The site on this bacterial YHS domain-containing protein posed a problem of mixed chemistry: nonpolar and aromatic side chains lay among acidic and basic ones, so a binder had to cover greasy surface while accommodating the charges beside it. Substitutions in a nanobody (VHH) were tried against this site, with each trial built on and compared with the best design so far, termed the reference. All structures and binding outcomes described here came from computation, and none was measured.

Target sequence: MKGDENDPDEFSVVENKKIYFCCGSCVSKFDENQAYYIKAIPELQKKFTDAELKKIGVDKVELLEQRFCPIYPERIINPNSKTIEYKGKTIYLWSSSAARRWARDADRYYEEAVNAGILK

Starting nanobody sequence: EVQLVESGGGTVQPGGSLRLSCEVSGTDIIYYDTGWDRQAPGKQRELVATIINFGRIEYADSVKGRFAISRDKDKNTVYLEMNNLKPEDTAVYYCDVELSVMGLRDRSRSWGQGTQVTVSS

In silico complex, binder last:
């Protein structure tokens, strides 16, 4: 089964609410830091009351300047995501697979990511 | 709640140009695929142009080379530059956004009330 086939069993539970994802890698990433992703995605914050958001710890989250992976730009990275150094900058990447793709053509991916507003 | 307000429609002669704008509030457009659809009287709603989030721009074949979609993330606004307009471009144009991050299955979609474009000789 592939992630973009909308596997119906891929979900996480937060404050007795199910949040459904396309694939296990998205569930796994979300579960690494639920508070971070709820802070980062306004549509998820709407599912919770202010009391629930505080209980989850959303108020303690500081978002990274980088929001998205340059290789998989629909994927939101978090502080524990893979990093690679590029010309003195720390670049956050979704996965080891993303890091391998980045390394094969870093200059091009960097240029594309800057043009897309993902990187500075 | 997500709100979209389209503007820039109007009446022009064939060969004319218009620039449509769509201001989005209640969210940040960086989380969405953003685009424009249109519906002419008695016709089905059709895709005109879309920016798939941080990636590919797609156009309907009928508008390629004449229309250009763009967005300004700082102004939270989506644009459609329409050039060399033809009578068959006459329609109500709708801005739309569709949530497209983290593989979320709840792909909330919103659109505005539309703006009329009329191309008449």
């Amino acid at each position: 089964m592939k992630g973009d086939e909308n596997d119906p069993d891929e979900f996480s539970v937060v404050e007795n609410k199910k949040i459904y994802f396309c694939c296990g890698s998205c569930v796994s990433k979300f579960d690494e830091n639920q508070a971070y992703y709820i802070k980062a995605i306004p549509e998820l914050q709407k599912k919770f009351t202010d009391a629930e958001l505080k209980k989850i710890g959303v108020d303690k989250v500081e978002l990274l300047e980088q929001r998205f992976c340059p290789i998989y730009p629909e994927r939101i990275i978090n502080p524990n995501s893979k990093t690679i150094e590029y010309k003195g900058k720390t670049i956050y990447l979704w996965s080891s697979s993303a890091a391998r793709r980045w390394a094969r053509d870093a200059d091009r991916y960097y240029e594309e990511a800057v043009n897309a507003g993902i990187l500075k | 709640e997500v709100q979209l307000v389209e503007s820039g429609g109007g009446t022009v002669q064939p060969g004319g140009s218009l620039r449509l704008s769509c201001e989005v509030s209640g969210t940040d457009i960086i989380y969405y695929d953003t685009g424009w659809d249109r519906q002419a009287p008695g016709k089905q709603r059709e895709l005109v142009a879309t920016i798939i989030n941080f990636g590919r721009i797609e156009y309907a074949d009928s508008v390629k080379g004449r229309f250009a979609i763009s967005r300004d993330k700082d102004k939270n606004t989506v644009y459609l530059e329409m050039n060399n307009l033809k009578p068959e471009d006459t329609a109500v144009y709708y801005c739309d956004v569709e949530l497209s991050v983290m593989g979320l299955r709840d792909r909330s979609r919103s659109w505005g009330q539309g703006t009329q474009v009329t191309v008449s000789s």

Residues are numbered sequentially along each chain, without an antibody numbering scheme. In the starting model, the binder's CDR3 lay across target Tyr20 to Cys22, Ile41 and Ile76, CDR1 lay near target Glu43 and Arg67, and CDR2 reached toward target Pro73.

## Trial 1: Ser100Lys, Met102Phe and Gly103Val

The Ser100Lys, Met102Phe and Gly103Val variant's predicted engagement with the target faded sharply, and no reliable complex was obtained. In the reference CDR3, Met102 packed against target Tyr37, Ile41, Arg75, Ile76 and Trp94, while its backbone hydrogen-bonded to that of target Glu74. Binder Gly103 paired with the backbone of target Cys22, and Ser100 only grazed target Glu74. A rigid ring and a branched side chain may have crowded this closely fitted stretch, although no single substitution could be blamed.

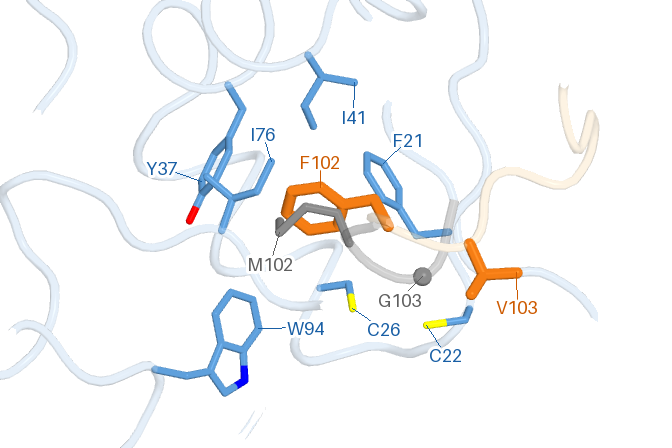
Met102Phe and Gly103Val near target Cys22, Tyr37, Ile41 and Trp94, with old side chains in gray, new ones in orange and target residues in blue. In every panel, a dashed line is a polar contact in that particular model; the discussion ignores those that don't recur across predictions.

## Trial 2: Phe54Glu

With Phe54Glu included, the binder was predicted to underperform the reference. The CDR2 phenylalanine had rested on target Phe68, Pro73 and Ile118. Glutamate retained only the proline contact and brought its negative charge close to target Glu74. Lost nonpolar packing and charge repulsion probably both contributed.

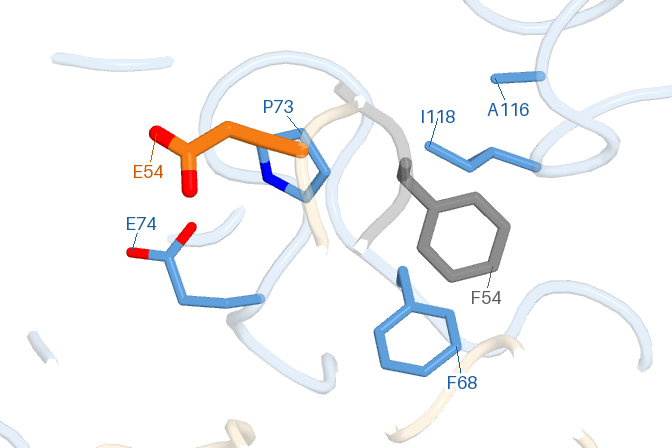
Phe54Glu beside target Phe68, Pro73, Glu74 and Ile118.

## Trial 3: Asp28Glu

In the case of Asp28Glu, computed binding stayed about where it was. The CDR1 aspartate had made no lasting contact, whereas glutamate, longer by a methylene, formed a salt bridge with target Arg67. An exposed ion pair often gains little over the same charges solvated by water, which may explain the result. The substitution was not kept in this trial.

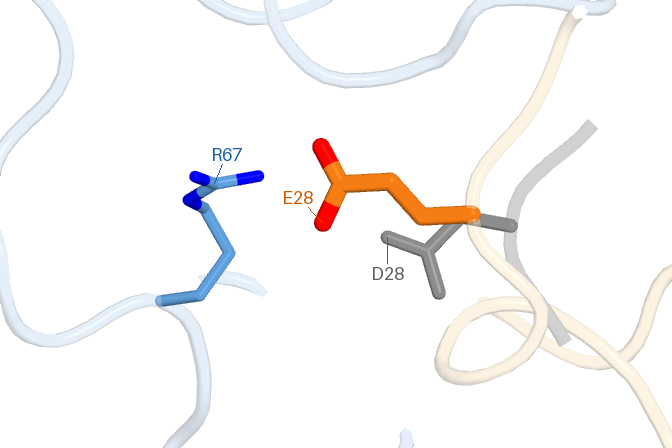
Asp28Glu and target Arg67.

## Trial 4: Gly26Ile, Met102Leu and Ser108Tyr

According to the structural model, Gly26Ile, Met102Leu and Ser108Tyr together greatly decreased binding. In CDR3, Leu102 kept the backbone bond to target Glu74 and the packing on target Tyr37, Ile41 and Trp94, but exchanged target Arg75 and Ile76 for Phe21. Binder Tyr108 packed on target Glu43, which serine had only brushed, and Ile26 in CDR1 gave up glycine's faint contact with target Lys46.

Elsewhere, binder Tyr31 left target Ile76, and binder Asp106 lost its salt bridge to target Lys47. Branched leucine may have fitted less well than flexible methionine, but the losses were dispersed and could not be assigned to one change.

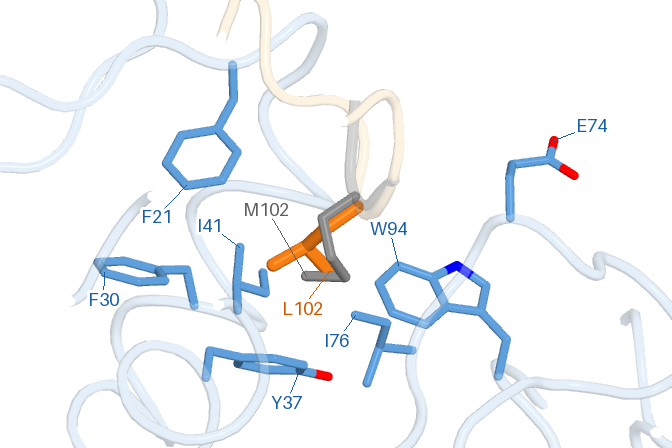
Met102Leu among target Phe21, Tyr37, Ile41, Ile76 and Trp94.

## Trial 5: Ser100Arg, Leu104Ala and Arg105Thr

The CDR3 combination of Ser100Arg, Leu104Ala and Arg105Thr was likely a major setback, as the model could not place the variant with confidence. Binder Leu104 had packed on target Phe21, Ile41 and Leu44. Binder Arg105 had lain against target Tyr20 and Phe21, hydrogen-bonding to the backbone of target Asp7 and Phe21 and pairing its own backbone with that of Tyr20. Shortening both side chains presumably removed much of this support, while the effect of a large cation replacing the marginal Ser100 remained unresolved.

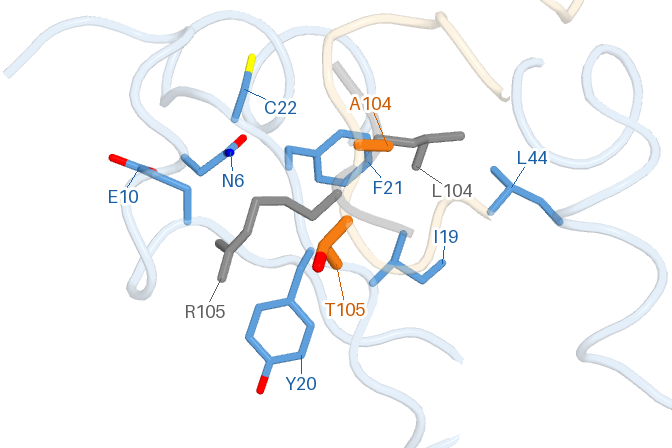
Arg105Thr and Leu104Ala, with the variant laid onto the earlier design's pose near target Tyr20, Phe21 and Leu44.

## Trial 6: Thr34Asn, Asn53Arg and Ser108Thr

Thr34Asn, Asn53Arg and Ser108Thr on the binder left predicted binding essentially flat against the reference. Position 34 in CDR1 had no persistent contact with either side chain. In CDR2, Arg53 skimmed target Pro73, as asparagine had, and also Glu74, without forming a salt bridge. Thr108 in CDR3 lost serine's light touch on target Glu43. These positions appeared to be peripheral, and none of the changes was retained.

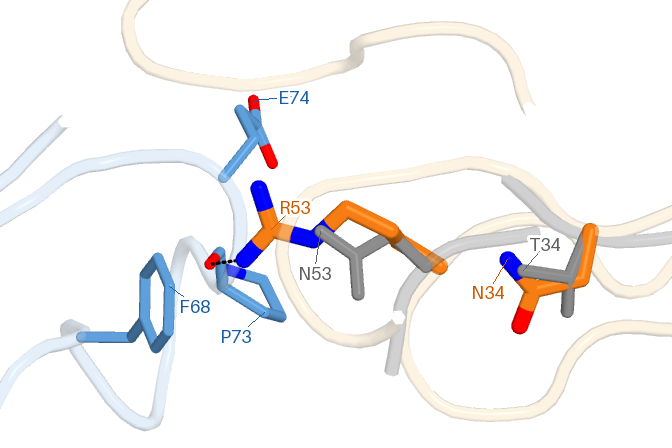
Asn53Arg and Thr34Asn, shown with target Phe68, Pro73 and Glu74.

## Trial 7: Tyr31Lys

The Tyr31Lys variant's engagement with the target was predicted to weaken greatly, and no dependable pose emerged. The CDR1 tyrosine had packed on target Pro42, Phe68 and Ile76 and had hydrogen-bonded to target Arg67 and the backbone of Ala40. Lysine would have put a positive charge into largely nonpolar surroundings next to that arginine. This mismatch was a plausible cause, though the trial did not distinguish it from loss of the ring.

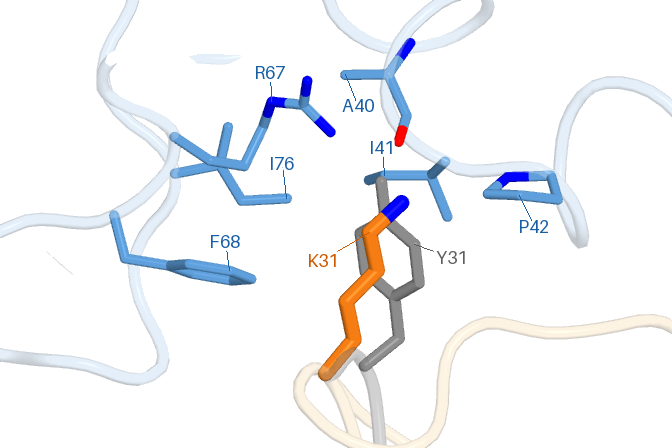
Tyr31Lys, with the variant laid onto the earlier design's pose near target Ala40, Pro42, Arg67, Phe68 and Ile76.

## Trial 8: Leu99Lys, Val101Phe and Asp106Glu

As long as Leu99Lys, Val101Phe and Asp106Glu were all present, the binder was expected to fall far short of the reference. The model gave no trustworthy arrangement of the complex. In the reference CDR3, Leu99 lay against target Glu43, Val101 nestled among target Ile41, Phe68 and Ile76, and Asp106 paired with target Lys47. Phenylalanine may have been too large for the valine's space, but the added cation and the lengthened acid could also have contributed.

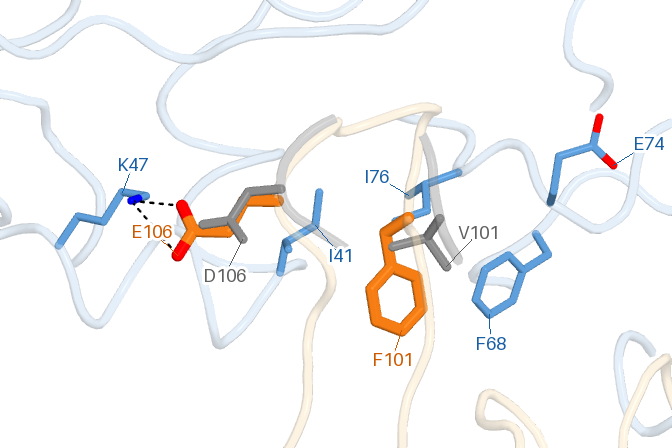
Val101Phe and Asp106Glu, shown with target Ile41, Lys47, Phe68 and Ile76.

## Trial 9: Gly26Val, Thr27Ser and Gly103Ser

When Gly26Val, Thr27Ser and Gly103Ser were combined, modelled binding became worse. Ser103 in CDR3 preserved the backbone bond to target Cys22, packed on that residue and gained a hydrogen bond to target Arg75. In CDR1, Val26 lost the slight contact with target Lys46, Ser27 grazed target Pro42 as threonine had, and Tyr31 no longer packed on target Ile76. The contacts did not clearly explain the decline. One possibility was that replacing either glycine restricted a useful loop conformation.

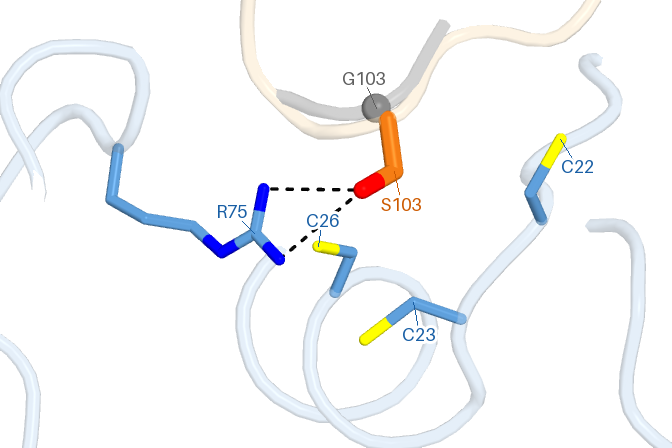
Gly103Ser beside target Cys22, Cys23, Cys26 and Arg75.

## Trial 10: Tyr32Phe

The structural model indicated that Tyr32Phe increased binding to the target. The CDR1 tyrosine had hydrogen-bonded to target Glu43, whereas phenylalanine packed against it. Binder Thr27 now hydrogen-bonded to that glutamate, and the backbone of binder Gly26 gained a hydrogen bond to target Lys46. Removing the hydroxyl apparently let the loop settle differently, with the carboxylate still provided with a polar partner. This variant became the reference.

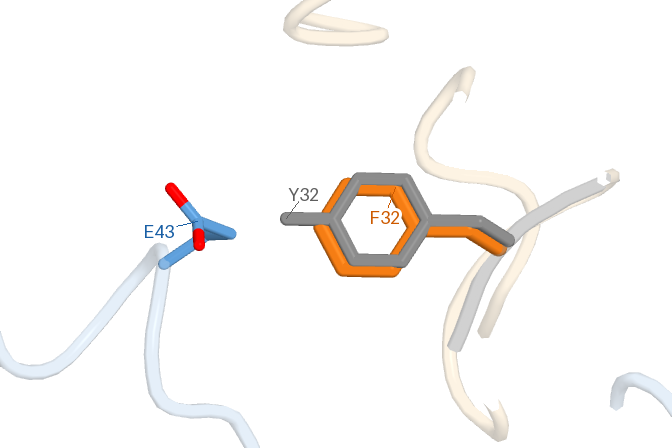
Tyr32Phe and target Glu43.

## Trial 11: Gly55Thr

Gly55Thr was likely an improvement. Glycine at this CDR2 position had made no sustained contact, but threonine packed on target Pro73, and the neighboring binder Phe54 additionally reached target Ala116. A small branched side chain seemed to suit the proline's nonpolar ring, extending the packed area without adding charge near target Glu74. The substitution was carried forward with Tyr32Phe.

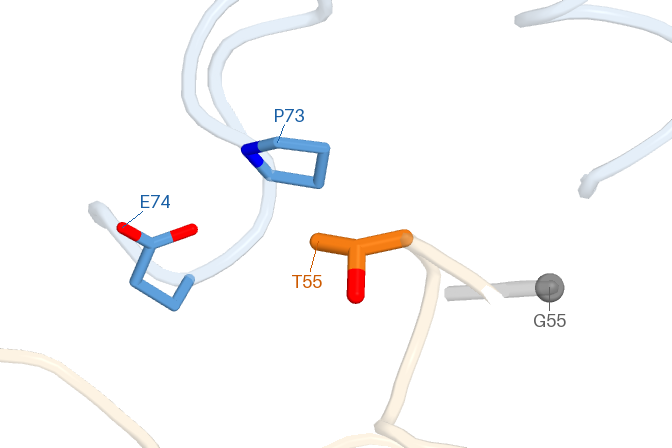
Gly55Thr near target Pro73 and Glu74, with the old binder laid onto the new pose.

## Trial 12: Ser108Thr

Ser108Thr on the binder, this time alone, gave computed binding about level with the reference. The CDR3 serine had just reached target Glu43, and threonine made no regular contact. As in trial 6, that marginal interaction appeared dispensable. The reference was unchanged.

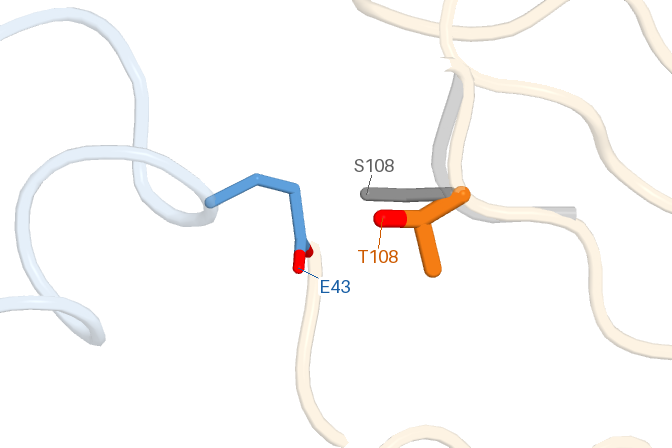
Ser108Thr and target Glu43.

## Trial 13: Asn53Leu

The Asn53Leu variant's engagement with the target likely remained steady. Leucine in CDR2 packed against target Glu74, where asparagine had no stable contact in this reference, but binder Met102 lost its packing on target Ile41. The two effects may have offset each other, or a nonpolar group beside an acid may simply have offered little. Asn53 was retained.

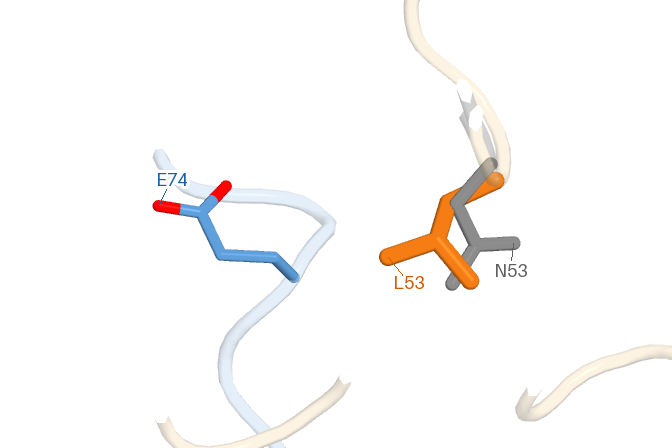
Asn53Leu and target Glu74.

## Trial 14: Leu99Trp

With Leu99Trp in place, the binder was predicted to underperform the reference by a wide margin. The CDR3 tryptophan kept leucine's packing on target Glu43 and added target Ile41, while binder Ser108 gained a hydrogen bond to the same glutamate. CDR1, however, lost the hydrogen bonds from Gly26 to target Lys46 and from Thr27 to target Glu43, along with the packing of Tyr31 on target Ala40. The bulky indole probably made its contacts at the cost of displacing the adjacent loop.

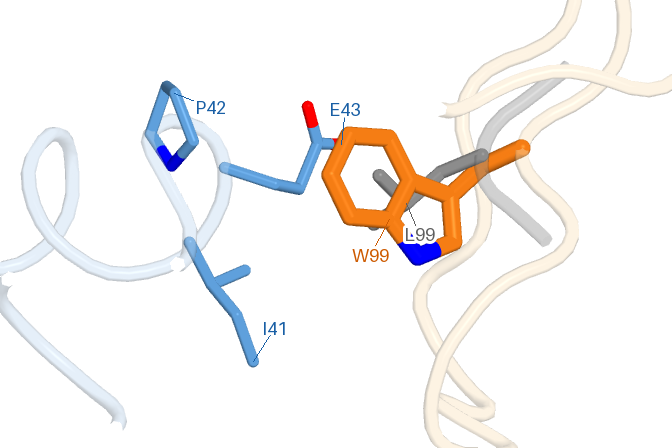
Leu99Trp beside target Ile41, Pro42 and Glu43.

## Trial 15: Phe54Leu, Ser100Gly and Leu104Thr

For Phe54Leu, Ser100Gly and Leu104Thr together, predicted binding became much worse, and the position of the binder could not be established. Phe54 in CDR2 had covered target Phe68, Pro73, Ala116 and Ile118, and Leu104 in CDR3 had covered target Phe21, Ile41 and Leu44. Smaller replacements presumably thinned both nonpolar patches at once. Glycine may also have loosened CDR3, although the serine it replaced scarcely met target Glu74. These contributions were not separated.

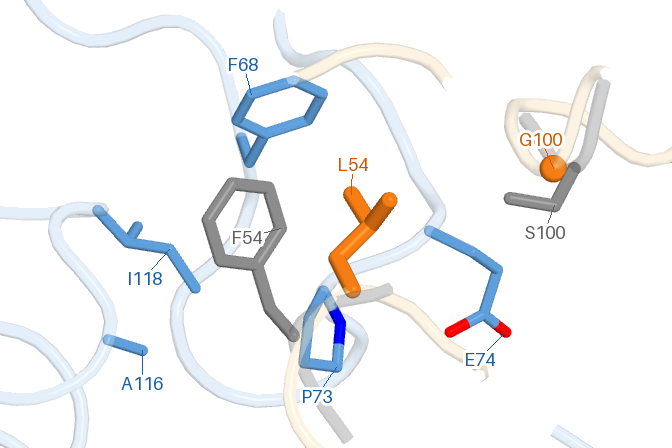
Phe54Leu and Ser100Gly, shown with target Phe68, Pro73, Glu74, Ala116 and Ile118.

## Trial 16: Asp28Glu, Tyr31Val and Ser100Asn

According to the model, Asp28Glu, Tyr31Val and Ser100Asn jointly increased binding, and all three entered the reference. In CDR1, Glu28 again formed a salt bridge to target Arg67, and Ile30 gained packing on that arginine. Val31 gave up the tyrosine's hydrogen bonds and close packing, only grazing target Ala40, Glu43 and Phe68. Asn100 in CDR3 lost serine's faint contact with target Glu74.

The contacts accounted for the gain only in part. Asp28Glu alone had been about neutral in an earlier background, and the other two were never isolated. The smaller valine may have allowed binder Glu28 and Ile30 to settle around the arginine. Tyrosine was evidently dispensable in this setting, suggesting that the lysine in trial 7 was disfavored more for its charge or shape than for lacking a ring.

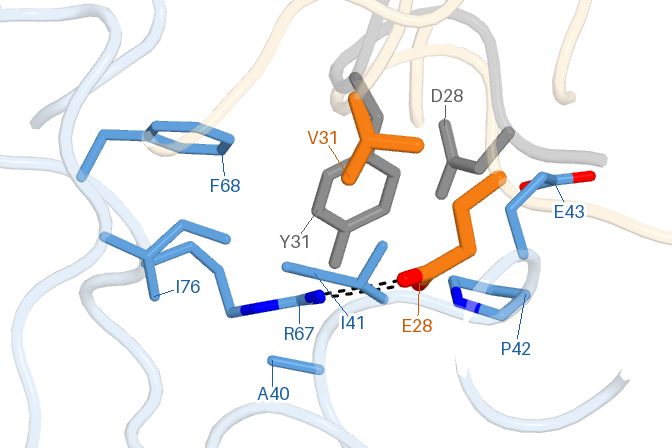
Tyr31Val and Asp28Glu, shown with target Ala40, Glu43, Arg67 and Phe68.

## Trial 17: Phe32Tyr

Phe32Tyr was likely a setback. The restored CDR1 tyrosine packed on target Glu43, as phenylalanine had, and also hydrogen-bonded to it. However, binder Thr27 lost its bond to that glutamate, and binder Thr55 no longer packed on target Pro73. Together with trial 10, this suggested that the hydroxyl competed with Thr27 and favored a poorer overall fit. Phe32 was retained.

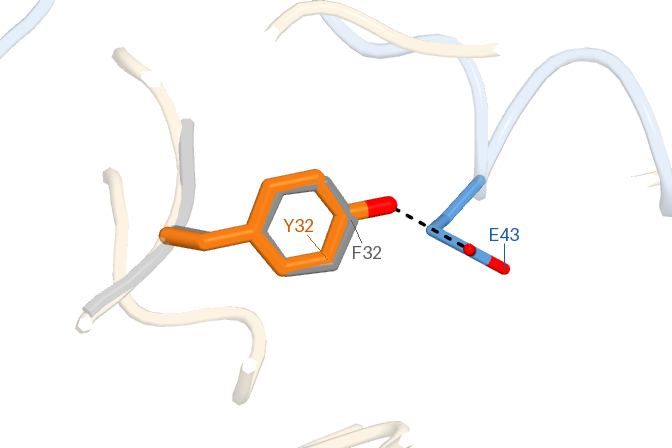
Phe32Tyr and target Glu43.

## The resulting design

The best design was that of trial 16, which differed from the start by Asp28Glu, Tyr31Val, Tyr32Phe, Gly55Thr and Ser100Asn. It was predicted to bind far better than the starting nanobody, and its interface was modelled with confidence.

Final nanobody sequence: EVQLVESGGGTVQPGGSLRLSCEVSGTEIIVFDTGWDRQAPGKQRELVATIINFTRIEYADSVKGRFAISRDKDKNTVYLEMNNLKPEDTAVYYCDVELNVMGLRDRSRSWGQGTQVTVSS

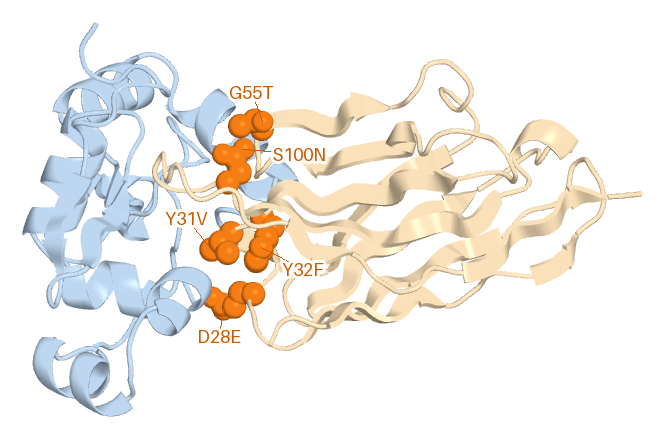
The whole final complex, with the target in pale blue, the binder in pale orange and the side chains that differ from the start as orange spheres.

## What the predictions favored

The predictions favored an intact CDR3 core: compact Val101 against target Ile41, Phe68 and Ile76, flexible Met102 reaching target Tyr37 and Trp94, Gly103 paired with target Cys22, and nonpolar Leu104 on target Phe21 and Leu44. Long, basic Arg105 along target Tyr20 and acidic Asp106 opposite target Lys47 completed this stretch. Every variant that altered it fared worse, although each carried several substitutions, leaving individual requirements uncertain.

The predicted gains came from variants altering the flanking loops. Target Glu43 was best served by a hydroxyl-free ring at binder position 32, a hydrogen bond from Thr27 and a side chain of moderate size such as Leu99, with binder Gly26 bonding to target Lys46 nearby. Around target Arg67, the favored arrangement combined acidic Glu28, nonpolar Ile30 and small, neutral Val31. In CDR2, aromatic Phe54 covered target Phe68, Ala116 and Ile118, and small, branched Thr55 covered target Pro73.

The changes tried at binder positions 34 and 53, and threonine at 108, made little computed difference. The predictions argued against lysine at 31, tyrosine at 32, glutamate at 54 and tryptophan at 99, and more generally against any new contact gained at the expense of those already made by neighboring residues.